# A minibinder at the surface of a Desulfovibrio methyltransferase

Our target is a methyltransferase from Desulfovibrio, or possibly one domain of it. The site combines a helical face rich in leucine and aromatic side chains with the exposed edge of a beta sheet. A 92-residue minibinder lays its helices across that face and pairs a strand with that edge.

Target sequence: MPTSGPLNPSKAWLQAAVPGSAAYIRLAFALWYLPLDEGAALLNLAARTGGEVLAADFKPPERNLELPACLLARALLGFWPDLWPSRRGGAAFASFLKQGGLEGCVQRAGLRVSERRPLLGGAAVLLRLAD

Starting binder: MDEEERRLPEAVMSVARDVERYARERGVPLREALLLMVEEVRRHPGRFSRLEKAVYAFLNEMLALIENEPQGYPDYVEISPAGIRVKRAPRQ

This is the structural model for those sequences.
Amino acid sequence: MPTSGPLNPSKAWLQAAVPGSAAYIRLAFALWYLPLDEGAALLNLAARTGGEVLAADFKPPERNLELPACLLARALLGFWPDLWPSRRGGAAFASFLKQGGLEGCVQRAGLRVSERRPLLGGAAVLLRLAD
Amino acid sequence: MDEEERRLPEAVMSVARDVERYARERGVPLREALLLMVEEVRRHPGRFSRLEKAVYAFLNEMLALIENEPQGYPDYVEISPAGIRVKRAPRQ
């Protein structure tokens, strides 16, 4: 029986960190490949650890002009799975967007958004988070 | 949009193939190969289709968002697909 199976290194690091030990936590495209509950838990750990939390990740298109960028992101993650160290694929991306993307994850975490900026032609969004 | 939607996977696969080949041939990490290919696109745009150029531009912007060091924050932690990057100011 494994006593130390694979762990999410980001979660383990944040769980060990002293609360308030960092002035700034930045999550950059780190949530889209996580189940919603796990992503929300990671956001809460970040908020506990850092003074400011900035998250950038994918979002569903909100306007027709954002659709080409969102389709491009879908194609990238579906047809170039080796771009990142992990193989997440288009199924994880589609699931993430169906749950509202980054903002859906933030809502599940119960965190407030103090600043919001669309990125990547609307395929992603940058959020400053508050507890 | 339907025509471009159908051709996007082909453009992504073309970019992926070329960047991966470049990385292998030059012995550099995939991320470095991508940045070098972005420069190639900038210098010789006529060698690439419109969709391929859009893929490179998107990737370049995405990597910049991941890799740029936060300004004005002496202490920070960054979590990304590339891993965890930690900076702590020395305690005085």

All structures and binding effects here are computed, so experiments might tell a different story. We compare each trial with the parent, the best design so far, and carry mutations forward only when the variant ranks better.

## The helical face and its margins

We begin with Ala16→Tyr in the binder's first helix, where alanine rests against target Trp80. The variant ranks worse. Tyrosine keeps that contact and adds a hydrogen bond to target Asp82, but binder Glu20 loses its hydrogen bond to Trp80. The large ring may be crowding a spot that suits a small residue.

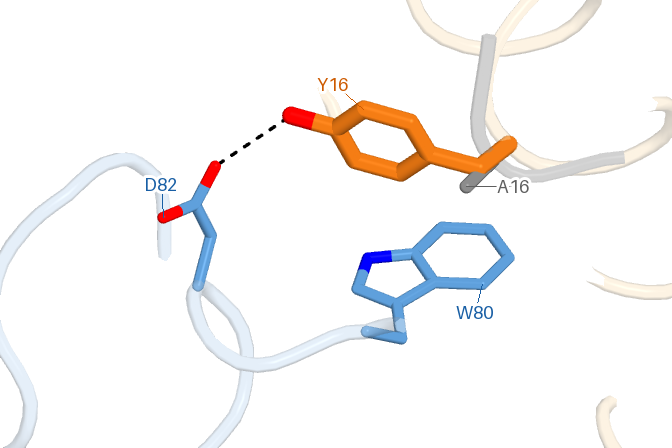
Ala16→Tyr beside target Trp80 and Asp82, with the old side chain gray, the new one orange and target residues blue. Each close-up shows one of several predicted models, with close polar atoms joined by dashes; a bond that most other predictions lack is treated as absent in the text.

Next comes Met1→Tyr + Ser80→Phe + Ile84→Thr. On the target, the methionine touches Pro68, the serine Ala28, and the isoleucine Pro9, Ser10 and Trp13. The combination is predicted to be tolerated, without a gain. Binder Tyr1 reaches target Leu67 and Leu71, while the other two new residues make no lasting contact. Either these positions contribute little or their effects cancel.

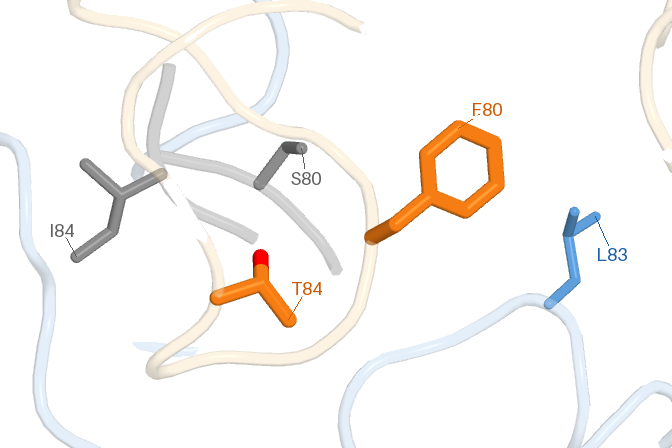
Ile84→Thr and Ser80→Phe with target Leu83, the old binder overlaid on the new pose.

Met62→Ile changes a third-helix residue nestled among target Phe29, Phe58, Trp84 and Leu120. It ranks about the same. Isoleucine reaches only Phe29 and Leu120, which suggests that a shorter hydrophobic side chain can serve in this pocket.

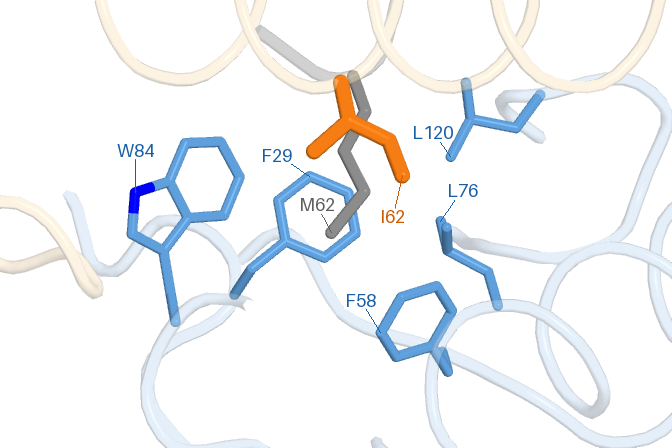
Met62→Ile among target Phe29, Phe58, Leu76, Trp84 and Leu120.

One turn earlier, Leu59→Phe replaces a leucine lying against target Leu76 and Trp80. This mutation is expected to hurt. Phenylalanine keeps both partners, but binder Pro9 loses target Phe79 and binder Val15 loses target Trp80. Perhaps the added bulk nudges the first helix away.

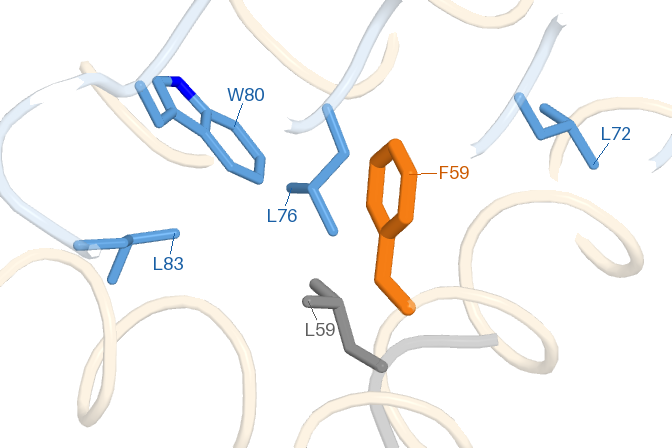
Leu59→Phe near target Leu72, Leu76, Trp80 and Leu83.

Now consider binder Phe58→Met. The ring sits among target Leu72, Ala73, Leu76, Leu120 and Ala123. Methionine ranks better and enters the parent. It exchanges Ala123 for target Ala69 and keeps the rest, so a flexible chain may follow this nonpolar surface more comfortably than a rigid ring.

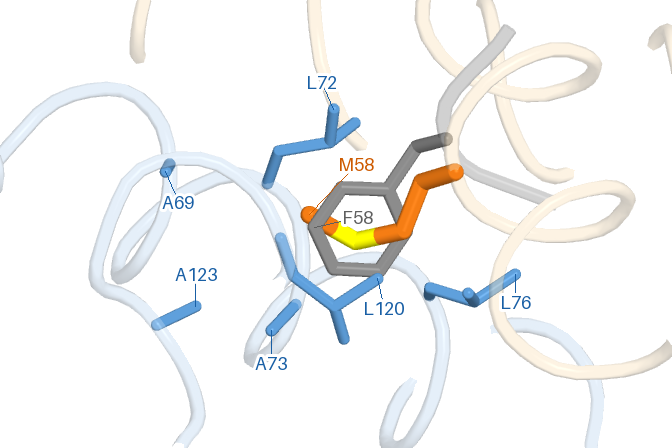
Phe58→Met among target Ala69, Leu72, Ala73, Leu76, Leu120 and Ala123.

## The paired strand and the helices alongside

On the binder's first strand, Tyr76→Trp alters a ring that leans on target Tyr24. The change is predicted to be advantageous, and we keep it. Tryptophan holds the same partner, while binder Val77 gains target Ile25 and binder Leu65 loses target Leu119. The broader ring probably covers Tyr24 more fully.

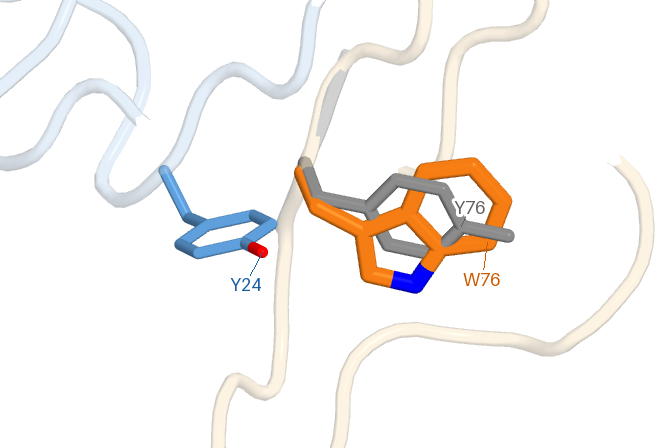
Tyr76→Trp beside target Tyr24.

Near the binder's amino terminus, Glu4→Leu replaces a residue with no persistent target contact. The ranking is essentially unchanged. Leucine finds target Pro68, and binder Met1 touches target Leu67 and Pro68, but these additions at the rim apparently count for little.

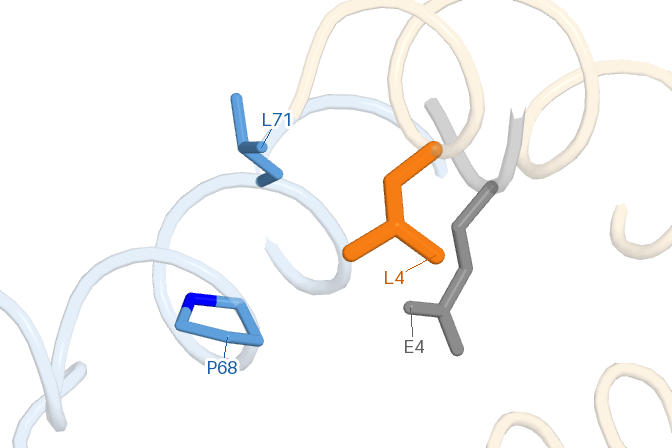
Glu4→Leu near target Pro68 and Leu71.

Met58→Phe puts the ring back where methionine touches target Ala69, Leu72, Ala73, Leu76 and Leu120. It ranks worse. The contact moves from Ala69 back to target Ala123, and the apparent preference for a flexible chain holds with binder Trp76 present.

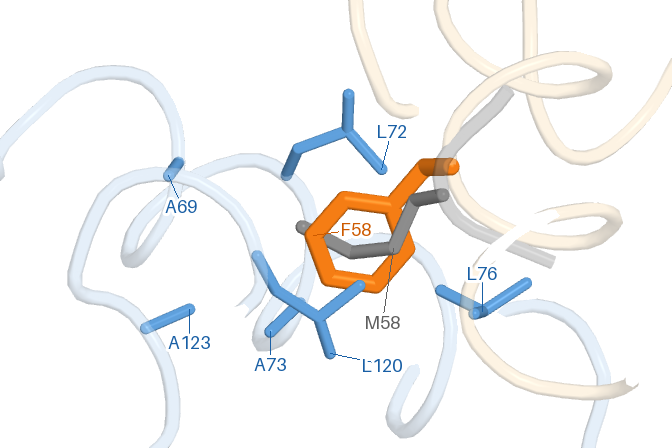
Met58→Phe among target Ala69, Leu72, Ala73, Leu76, Leu120 and Ala123.

The next trial is Glu5→Leu + Leu59→Val + Pro81→Tyr. The glutamate touches target Leu71 and forms a salt bridge with target Arg74. Binder Leu59 meets target Leu76 and Trp80, and the loop proline meets target Phe29, Tyr33, Trp84 and Pro85. Together the mutations are expected to help, and all three join the parent.

Binder Leu5 gives up the salt bridge and settles on target Pro68, while Val59 only grazes the helical face. Binder Tyr81 keeps all the proline's partners except Tyr33 and forms backbone hydrogen bonds with target Ala28 and Phe29. Proline lacks a backbone NH, so replacing it plausibly extends the strand pairing, although this trial cannot assign the credit.

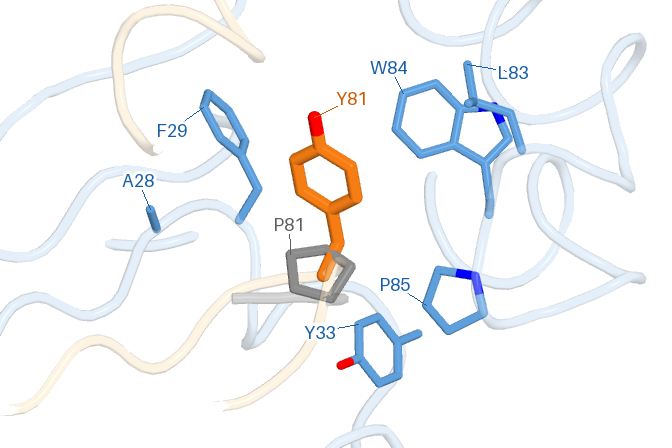
Pro81→Tyr with target Ala28, Phe29, Tyr33, Trp84 and Pro85.

## Around target Arg26 and the sheet edge

Leu65→Lys lies late in the binder's third helix, where leucine contacts target Phe29 and its backbone hydrogen-bonds to target Arg26. The variant ranks far worse. Lysine makes neither interaction and merely brushes Arg26. The likely cost is losing nonpolar contact while bringing a positive charge toward an arginine.

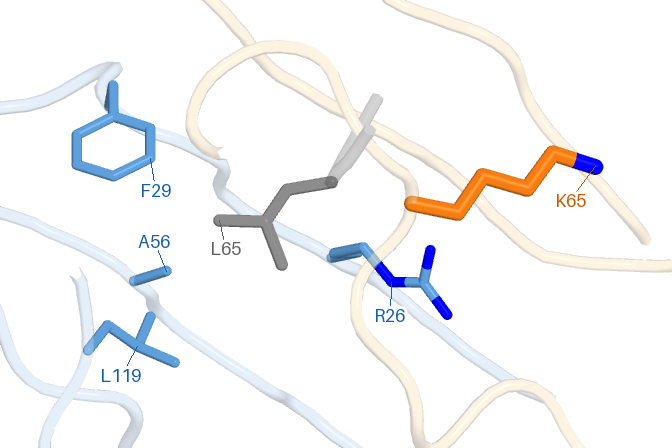
Leu65→Lys near target Arg26, Phe29, Ala56 and Leu119.

Now take Val12→Met + Val55→Leu + Asn68→Trp. Binder Val12 touches target Ala75, Leu76 and Phe79, Val55 skims target Leu72 and Leu76, and the Asn68 backbone bonds to target Arg26. The set is predicted to be damaging. Yet every new side chain gains contact with the target: methionine with Trp80, leucine with Leu72 and Leu76, and tryptophan with Arg26. The binder also shifts, and its Glu61 loses a hydrogen bond to the backbone of target Leu120. The combined bulk may spoil the overall fit.

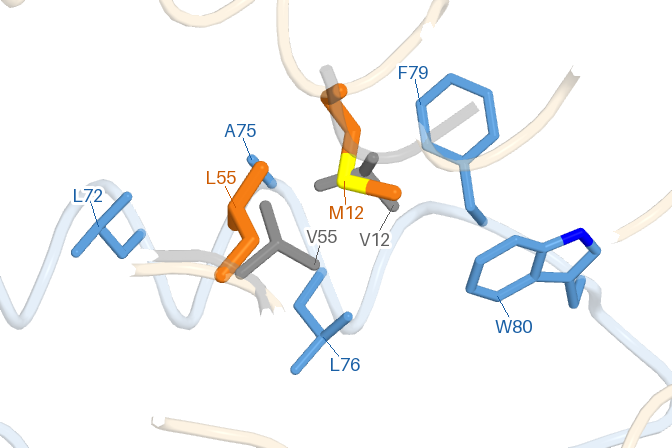
Val12→Met and Val55→Leu facing target Leu72, Ala75, Leu76, Phe79 and Trp80.

In the loop before the binder's first strand, Asp75→Thr replaces a residue hydrogen-bonded to the backbone of target Ala23. It ranks level with the parent. Threonine keeps that bond and adds backbone pairing with target Ala23 and Tyr24, but binder Tyr81 loses its pairing with target Ala28. A gain at one end of the strand may be offset at the other.

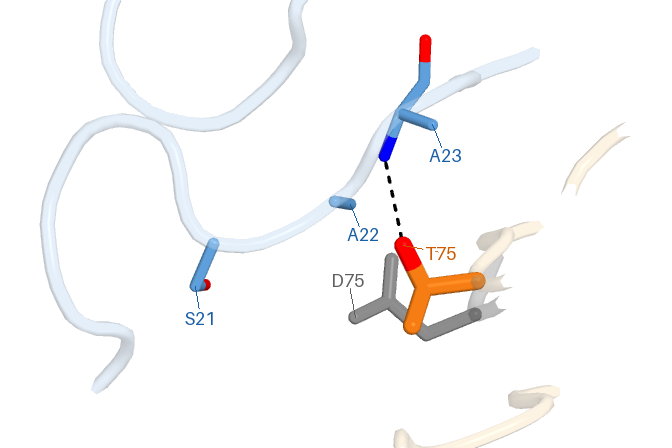
Asp75→Thr beside target Ser21, Ala22 and Ala23.

## Around the target's tryptophans

Glu20→Asp shortens a first-helix side chain that hydrogen-bonds to target Trp80 and lies near the similarly charged target Asp82. The mutation is predicted to be tolerated, with no advantage. Aspartate loses the bond and stays near Asp82. That bond therefore seems dispensable, and its loss alone is unlikely to explain the Ala16→Tyr result.

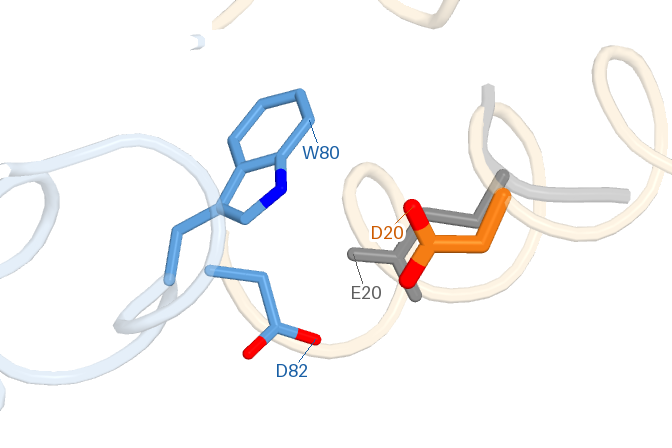
Glu20→Asp beside target Trp80 and Asp82.

With Met62→Arg we return to the methionine enclosed by target Phe29, Phe58, Trp84 and Leu120. This is expected to hurt severely. No reliable placement of the binder emerges, so we have no new contacts to read. Since isoleucine is tolerated here, the probable trouble is a long, charged side chain in a hydrophobic pocket.

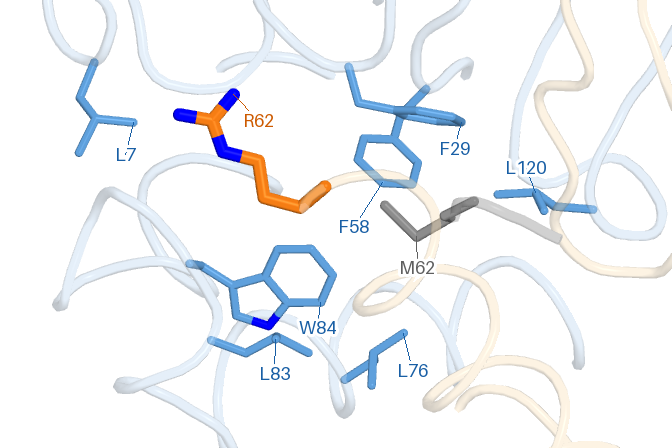
Met62→Arg overlaid on the parent's pose, among target Phe29, Phe58, Trp84 and Leu120.

Next is Glu20→Pro + Pro70→Asp + Asp75→Asn, where the original residues meet target Trp80, Tyr24 and Ala23, respectively. The variant ranks worse. Binder Pro20 and Asp70 hold no consistent contact, while Asn75 pairs with the backbone of target Ala23 and Tyr24. Proline may disturb the first helix, and removing another may loosen the loop, but we cannot separate the effects.

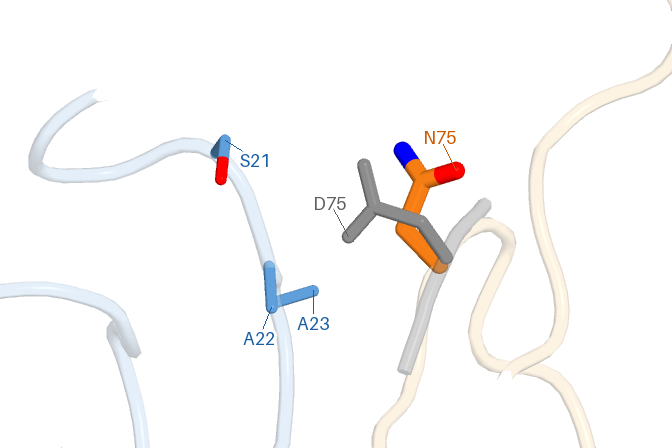
Asp75→Asn beside target Ser21, Ala22 and Ala23.

In Pro9→Tyr + Met13→Glu + Ile84→Leu, the proline and methionine both rest on target Phe79, and the isoleucine on target Trp13 and Ala17. The combination is predicted to be strongly damaging. Binder Tyr9 and Glu13 still touch Phe79, the tyrosine adds target Ala75, and binder Leu84 meets target Ser10 and Trp13. Elsewhere, binder Leu5 and Leu30 lose their contacts. A carboxylate against an aromatic face is one suspect and the bulkier tyrosine another, though neither is tested alone.

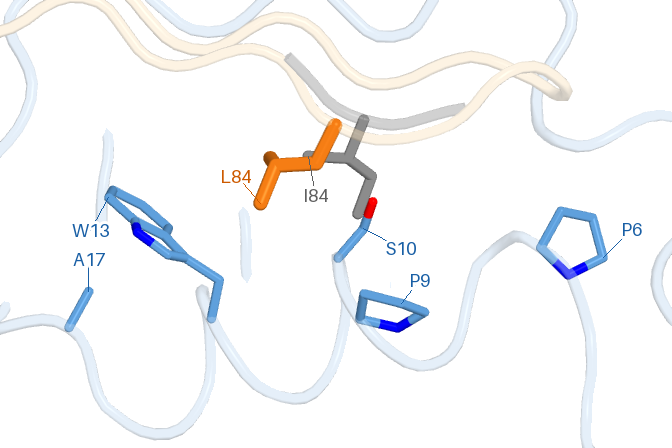
Ile84→Leu near target Pro9, Ser10, Trp13 and Ala17.

## Beside target Phe29

Consider Leu30→Ile + Leu65→Tyr + Val86→Met. Binder Leu30 touches target Leu83, Leu65 engages target Arg26 and Phe29, and Val86 just reaches target Ala17. This variant ranks worse. Tyrosine keeps the backbone bond and spreads over target Arg26, Ala28, Phe29, Ala56 and Leu126, and methionine finds target Trp13. Isoleucine makes only glancing contact, and binder Tyr81 loses its pairing with target Ala28. Crowding at binder position 65 or looser packing at 30 could be responsible, but the contacts do not settle it.

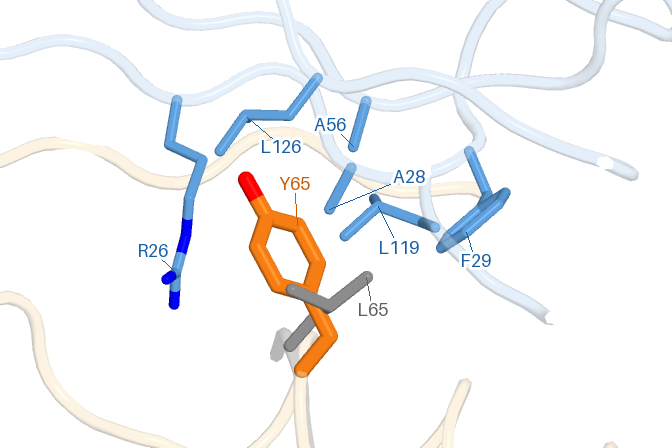
Leu65→Tyr among target Arg26, Ala28, Phe29, Ala56 and Leu126.

Leu65→Ile changes only that leucine, with its contacts to target Arg26 and Phe29. It ranks about the same as the parent. Isoleucine preserves both interactions and adds target Leu119. Set beside lysine and tyrosine, this suggests a place for a medium-sized aliphatic side chain, with some freedom in its branching.

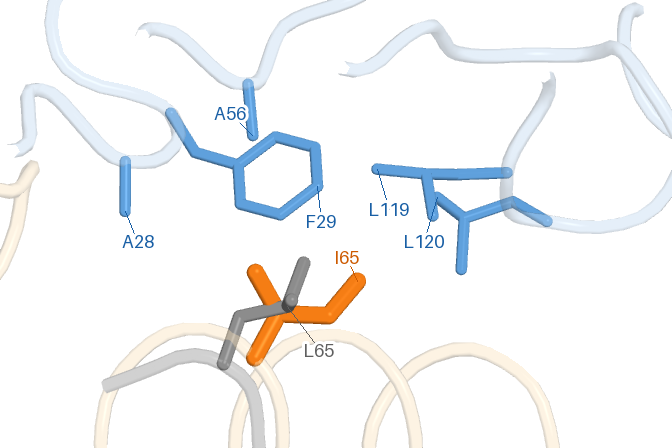
Leu65→Ile near target Ala28, Phe29, Ala56, Leu119 and Leu120.

## The whole interface

The best design overall comes from the ninth trial and carries Glu5→Leu + Phe58→Met + Leu59→Val + Tyr76→Trp + Pro81→Tyr. It ranks far better than the start, and its interface is predicted with confidence.

Final binder: MDEELRRLPEAVMSVARDVERYARERGVPLREALLLMVEEVRRHPGRFSRLEKAVYAMVNEMLALIENEPQGYPDWVEISYAGIRVKRAPRQ

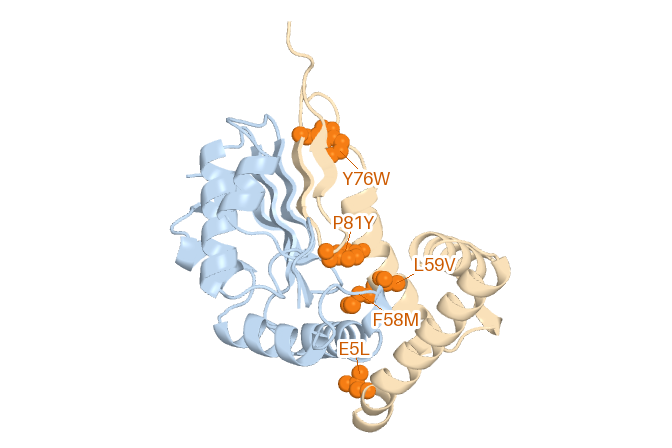
The final complex, with the target pale blue, the binder pale orange and side chains that differ from the start as orange spheres.

So what does this target want? The predictions favor a hydrophobic center on the binder's third helix: flexible methionine at 58, methionine or isoleucine at 62, and leucine or isoleucine at 65. Over target Phe79 and Trp80, they favor a largely nonpolar first-helix face, with binder Val12, Met13 and a small residue at 16.

At the sheet edge, the favored design pairs its backbone with the target through binder Val77, Ile79 and Tyr81, and sets a broad ring, Trp76, against target Tyr24. Binder Leu5, Val59 and Tyr81 are supported only as a group, while positions 4, 20 and 75 allow some variation.

Above all, the predictions argue against positive charge at binder positions 62 and 65. They also disfavor the aromatic rings tried at 16, 58 and 59 and, less certainly, an acid at 13 or proline at 20. Larger side chains often add contacts in designs that rank worse, so the predictions favor matching each side chain to the space available.